# Designing a minibinder against an ArsR family regulator

The target is a DNA-binding transcriptional regulator of the ArsR family, from Thermomonosporaceae.

Target sequence: MPDQATGGPREAAQLGCGAAVEPPSEKLREFLKGLASEQRQQMLELFAGGVELTVGTVAERLGIGQSNASQQLALLRRGGLLTSRKDGKQVRYRVDTLAVERSLTELQNYLRTCCPPSDTGDG

Starting binder sequence: SIDEKEAIEIAEEIILNLIGKPLSLKEFKKFRKKFLSEPMSDENKKEAKELFDIYEKYLEKKQ

Co-folded model of the target and the binder:
């Protein structure tokens, strides 16, 4: 049953769009996967205001183990939601504003291509 | 599925975060066992296993 890869375009009718557009890029899919976790959404809230945090601080604030926190932070970086830098022996994370903006722009463009204004503006 | 280069980078990032230095193959196998023994969701364990399977093979090739 190949329902993972083949079902998405046919559900576009719920959004009022046809299914004629290209599927989202791999980057956009990884961005959406990064957001598709309640734990990771809560974790992102810690970075409000552009702060930089270490794995230890994140784990402490969420009351989770450092192994779990480290994995989740790395997955957020993979999705382009966070960026990291080395600071001696520590890795520090912060929101990757430019990568997030690019992903949101791609998502917006995907939807606009799916539902172009020219169909509604023919009047 | 995860790209091999990305999986290696993520695994090295996790090790740097938790240990602070690179690990030998023997040290990594011990680290991996402890990592997966900690409480976390089945989904998180599955993804960690995928990353660490790739990284372990990478370390084996480097010996």
């Amino acid at each position: 049953m190949p329902d993972q890869a083949t079902g998405g375009p046919r559900e576009a009718a719920q959004l009022g769009c046809g299914a004629a557009v290209e599927p989202p890029s791999e980057k956009l899919r990884e961005f959406l996967k990064g957001l598709a976790s309640e734990q990771r959404q809560q974790m992102l809230e810690l970075f409000a205001g552009g702060v930089e945090l270490t794995v230890g601080t994140v784990a402490e604030r969420l009351g989770i183990g450092q192994s779990n926190a480290s994995q989740q932070l790395a997955l957020l970086r993979r999705g382009g939601l966070l960026t990291s830098r080395k600071d001696g022996k520590q890795v520090r994370y912060r929101v990757d504003t430019l990568a997030v903006e690019r992903s949101l722009t791609e998502l917006q463009n995907y939807l606009r291509t799916c539902c172009p204004p020219s169909d509604t503006g023919d009047g | 599925s995860i790209d091999e280069k990305e999986a290696i980078e993520i695994a090295e990032e996790i090790i740097l975060n938790l240990i602070g230095k690179p690990l030998s193959l023997k040290e990594f196998k011990k680290f991996r066992k402890k990592f997966l023994s900690e409480p976390m969701s089945d989904e998180n364990k599955k993804e960690a296993k995928e990353l660490f399977d790739i990284y372990e093979k990478y370390l084996e090739k480097k010996q």

Every structure and binding effect described here is a computational prediction, not a measurement.

## 1. F35Q/M40N

How does F35Q/M40N compare with the starting binder, our first baseline? It is predicted to underperform by a wide margin. In binder helix 2, F35 rests against target S67, and glutamine substitutes a hydrogen bond. In the following loop, M40 lies against target N68, which the shorter asparagine hardly reaches. Nonpolar cover seems to matter here, though we cannot tell which replacement costs more.

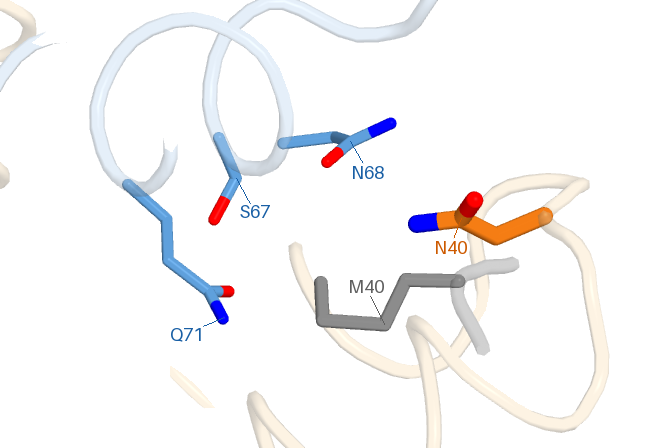
M40N beside target S67, N68 and Q71, with the old side chain gray, the new one orange and target residues blue. Each close-up shows one of several predicted models, with close polar atoms joined by dashes; some don't hold up in repeat predictions, and the text doesn't count them.

## 2. L18N

If we make L18N, do we lose affinity? Yes, predicted affinity falls sharply. From binder helix 1, leucine spreads over target Q66, S67 and S70. Asparagine offers only a hydrogen bond to S70, while binder N17 loses its own bond to that serine. A polar amide appears to be a poor substitute for leucine's broad surface.

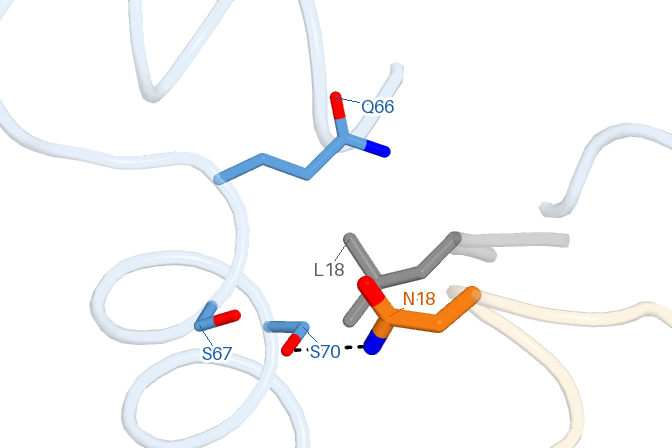
L18N with target Q66, S67 and S70.

## 3. I2G/N17W/L18K

Is I2G/N17W/L18K worth pursuing for binding? No, it is predicted to bind far worse. In the baseline, binder I2 touches target R78, while N17, next to L18, hydrogen-bonds to target S70 and Y93. The variant cannot be placed reliably on the target, so its contacts are unknown. Bulky tryptophan may not fit the asparagine's site, but any of these replacements could contribute.

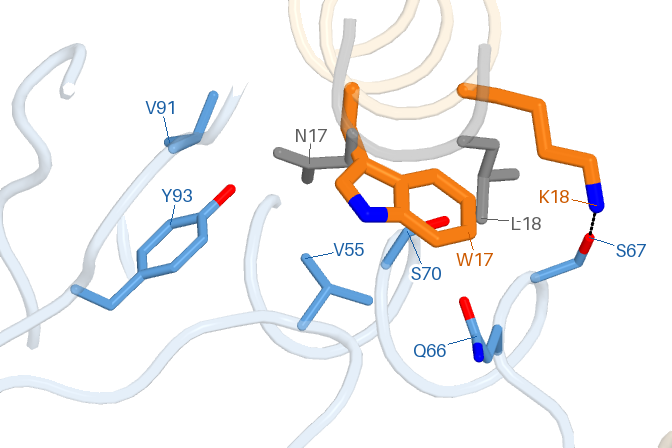
N17W and L18K among target V55, Q66, S67, S70, V91 and Y93.

## 4. I10Y/I14S/E47S

How does I10Y/I14S/E47S fare against the baseline? It is expected to fall far short. In binder helix 1, I10 meets target R78, and I14 meets target S70 and Q71. Tyrosine and serine only graze the target, and S47 in helix 3 gives up a faint contact with target Q71 and L75. Loss of the isoleucines' close fit is a plausible cause.

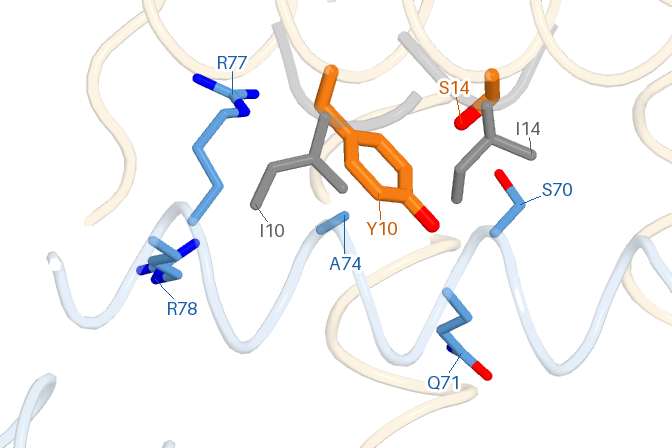
I10Y and I14S facing target S70, Q71, A74, R77 and R78.

## 5. E38R

Does E38R cost us affinity? Yes, the computed loss is large. The binder's loop glutamate accepts a hydrogen bond from target S67, whereas arginine merely leans against it. Binder E13 and I14 also lose packing, which suggests that exchanging this acceptor for a long, positive side chain disturbs the fit beyond the loop.

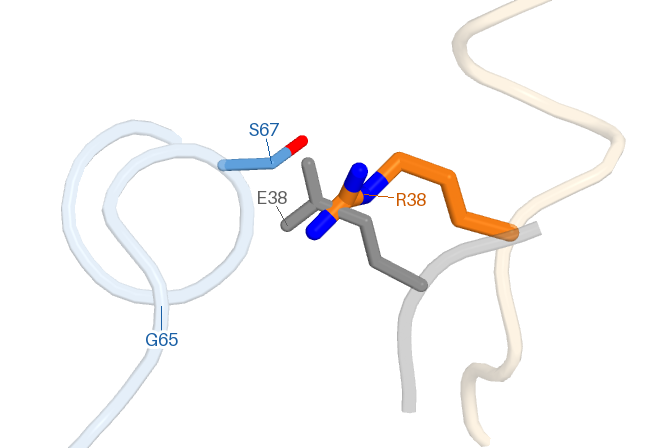
E38R near target G65 and S67.

## 6. D3N/E13F/N44F

Should we pursue D3N/E13F/N44F? No, its modelled binding is much weaker. Binder E13 has a salt bridge to target R77 and a hydrogen bond to target Y93, and phenylalanine can form neither. In binder helix 3, F44 turns hydrogen bonds with target N68 and Q72 into simple packing, while N3 drops a marginal contact with target R78. The lost polar bonds may matter, but this design cannot tell us which.

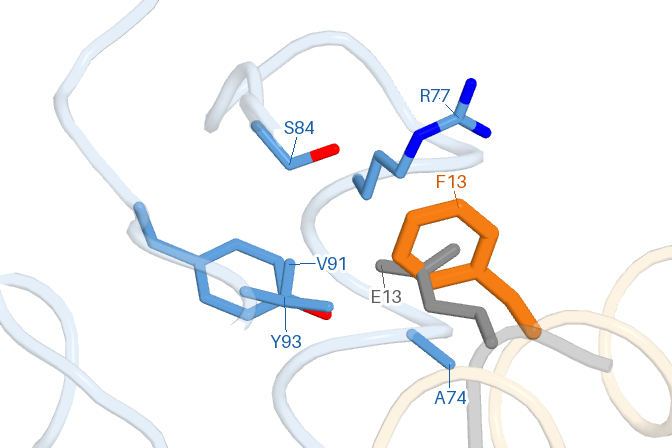
E13F with target A74, R77, S84, V91 and Y93.

## 7. L18S

Where does L18S stand relative to the baseline? It is predicted to underperform. Serine only brushes target S70, abandoning leucine's contacts with target Q66 and S67. The penalty is smaller than with asparagine, perhaps because binder N17 keeps its hydrogen bond to target S70.

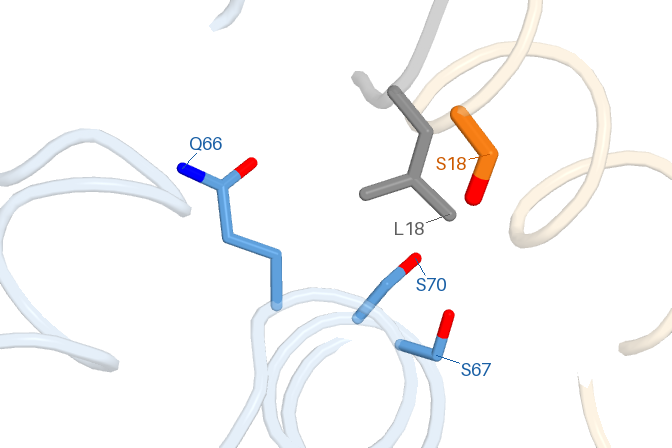
L18S beside target Q66, S67 and S70.

## 8. I10K

If we make I10K, does affinity suffer? Yes, it is predicted to drop steeply. Binder I10 lies against target R78, and with lysine no dependable bound arrangement emerges. Isoleucine can sit along an arginine's hydrocarbon stem, whereas lysine probably brings an unwelcome positive charge near target R77 and R78.

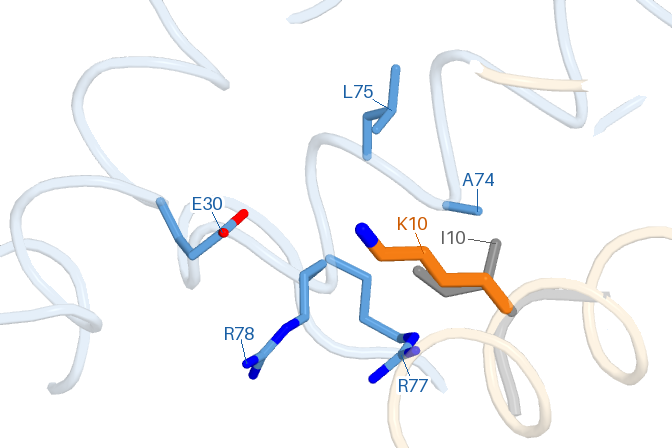
I10K among target E30, A74, L75, R77 and R78.

## 9. K5E

Is K5E worth keeping? Yes, it is predicted to bind better, and it becomes the baseline. Neither side chain at this helix 1 position holds a steady contact with the target. Elsewhere, binder I2 and I14 lose packing against target R78 and S70, respectively, and binder E6 approaches the like-charged target E30. These contacts do not explain the gain.

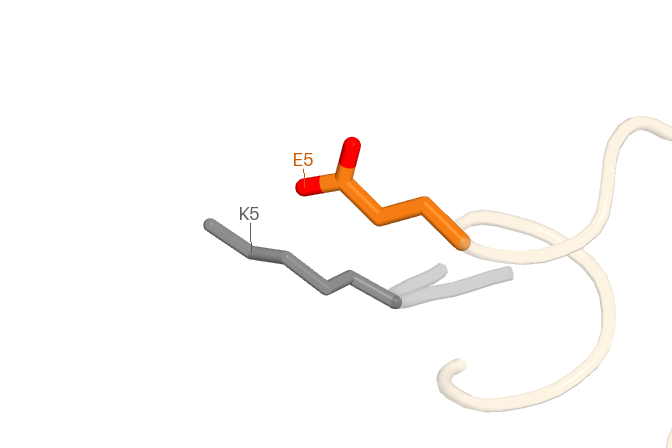
K5E on the binder, with no target residue close enough to draw.

## 10. I10F/E38V/E47W

How does I10F/E38V/E47W measure up to the new baseline? It is expected to do far worse. Binder F10 reaches target A74, R77 and R78, and W47 expands from target L75 onto Q71, A74 and R78. However, V38 loses the hydrogen bond to target S67, and binder I14 leaves target Q71. The large rings may displace their neighbors, or the missing bond may dominate.

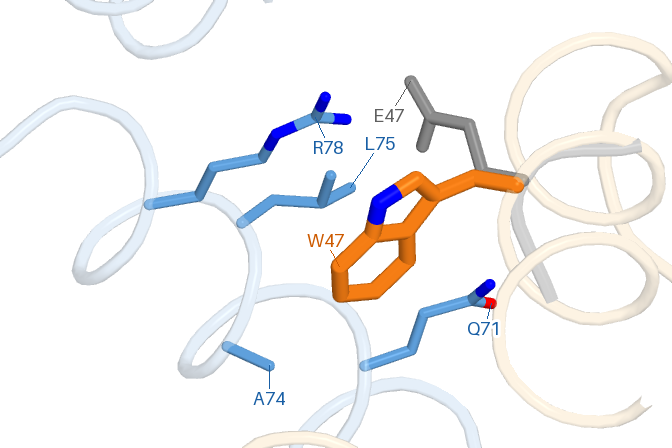
E47W with target Q71, A74, L75 and R78, the old binder laid onto the new pose.

## 11. E6A/L16E/K46E

Do we lose affinity with E6A/L16E/K46E? No, we are predicted to gain it, and all three replacements enter the baseline. Binder E6 forms a salt bridge with target R78 but sits near the negative target E26 and E30. Alanine still touches R78 without that repulsion. Binder E16 trades leucine's packing against target K86 and V91 for a salt bridge to K86, while position 46 makes no lasting contact either way. Better charge matching may explain the gain.

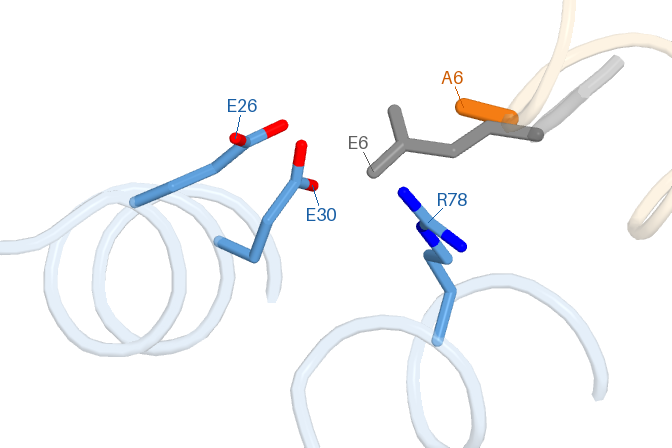
E6A near target E26, E30 and R78.

## 12. I2F/E13T

Does I2F/E13T deserve a place in the binder? Yes, computed binding improves, and both replacements are carried forward. Near the binder's N-terminus, F2 settles against target L75, where I2 had no steady partner. T13 keeps contact with target A74 but surrenders the bonds to target R77 and Y93. Meanwhile, binder I10 gains target L75, and I14 gains a backbone hydrogen bond with target S70. Helix 1 may sit more snugly, though neither replacement can claim the credit alone.

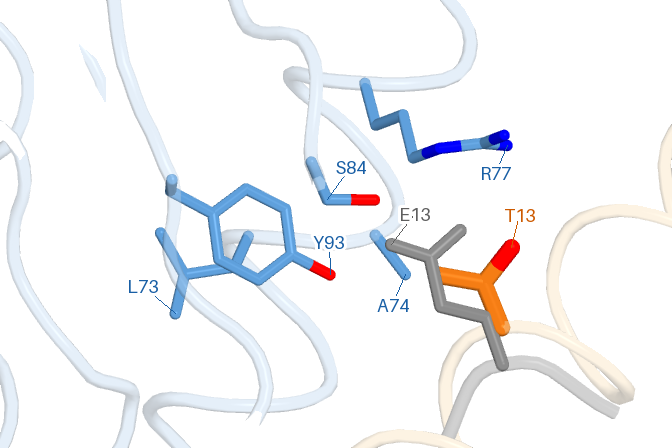
E13T with target L73, A74, R77, S84 and Y93.

## 13. I10R/N17V

How does I10R/N17V compare with this baseline? It is predicted to underperform badly. Binder I10 touches target L75 and R78, and N17 hydrogen-bonds to target S70 and Y93. The variant's placement is too uncertain to show new contacts. Arginine plausibly repeats lysine's charge problem at position 10, and valine's side chain cannot hydrogen-bond.

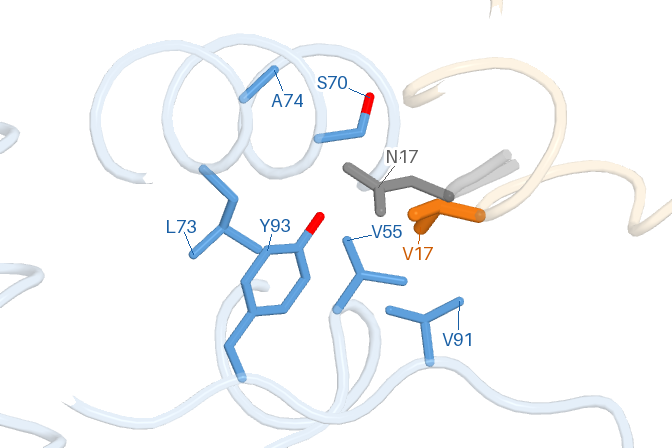
N17V among target V55, S70, L73, A74, V91 and Y93.

## 14. A6E/N17K/E47R

If we make A6E/N17K/E47R, do we give up affinity? Yes, the expected loss is large. The binder regains a negative charge near target E30, loses the amide that links target S70 and Y93, and replaces the glutamate now hydrogen-bonded to target Q71. Each could hurt, but without a trustworthy bound structure the cause stays open.

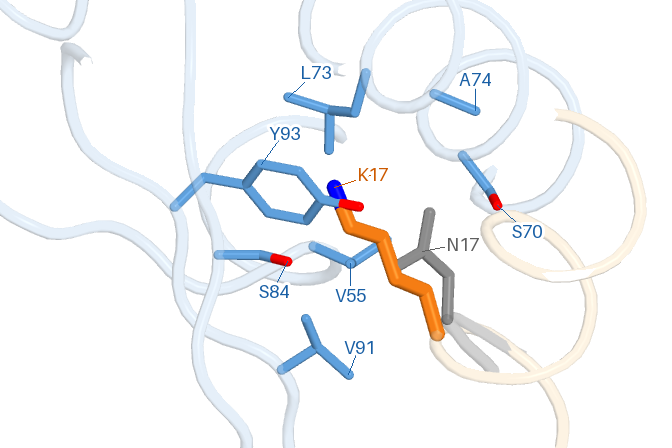
N17K laid onto the earlier design's pose, with target V55, S70, V91 and Y93 among its neighbors.

## 15. A48Y

Is A48Y worth pursuing for binding? No, it is modelled as binding far more weakly. In binder helix 3, alanine just skims target Q71, and tyrosine presses against it. But binder N44 loses its hydrogen bonds with target Q39 and Q71, and binder M40 leaves target N68. The ring probably wedges this part of the interface apart.

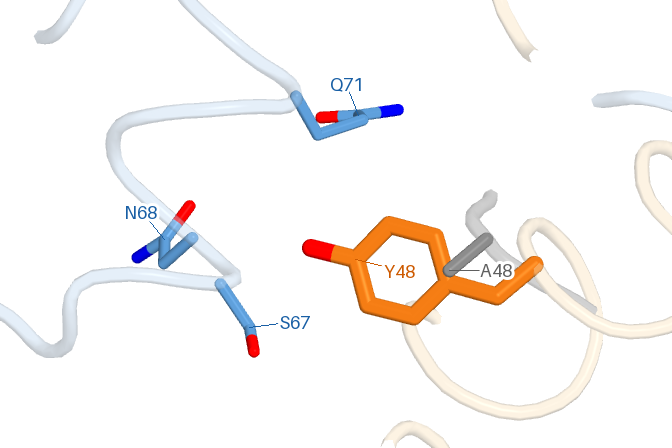
A48Y beside target S67, N68 and Q71.

## 16. E16L

How does restoring leucine with E16L affect the binder? It is predicted to roughly match the baseline, so E16 stays. The salt bridge to target K86 gives way to packing against target K86 and V91, apparently an even trade. This suggests that the gain in design 11 owes more to E6A, K46E or both.

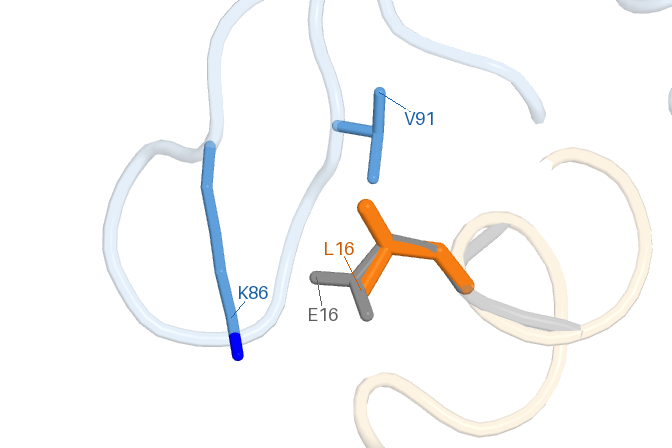
E16L with target K86 and V91.

## What this target wants from a binder

The best design is design 12, which carries I2F/K5E/E6A/E13T/L16E/K46E and is predicted to bind far better than the start, with a confidently modelled interface.

Final binder sequence: SFDEEAAIEIAETIIENLIGKPLSLKEFKKFRKKFLSEPMSDENKEEAKELFDIYEKYLEKKQ

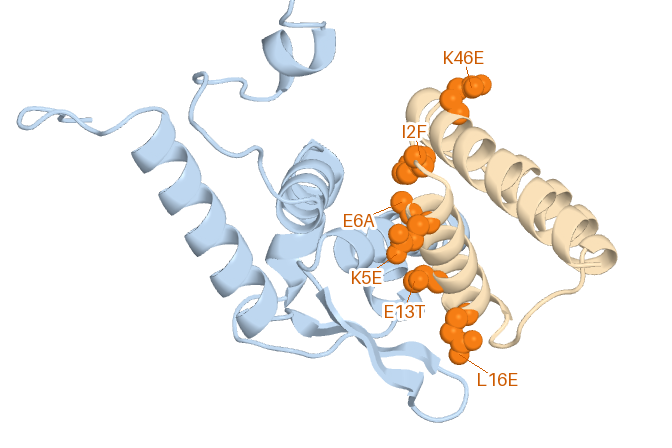
The final complex, with the target pale blue, the binder pale orange and side chains that differ from the start as orange spheres.

The predictions favor an aliphatic face on binder helix 1: I10 against target L75 and R78, I14 against target Q71, and L18 across target Q66, S67 and S70. Beside them, binder N17 supplies an amide for target S70 and Y93. Single replacements support I10 and L18, while the evidence for I14 and N17 comes only from combinations.

Farther along the binder, they favor nonpolar F35 and M40 over target S67 and N68, an acceptor at position 38 for target S67, a hydrogen-bonding N44, and a small residue at 48. Position 16 accepts glutamate or leucine. Glutamate at 5 helps for reasons the contacts leave unclear, and aromatic F2, neutral A6 and compact T13 are favored as parts of combinations.

They argue against positive charge at binder positions 10 and 38, polar replacements at 18, and added bulk that wins a local contact at its neighbors' expense.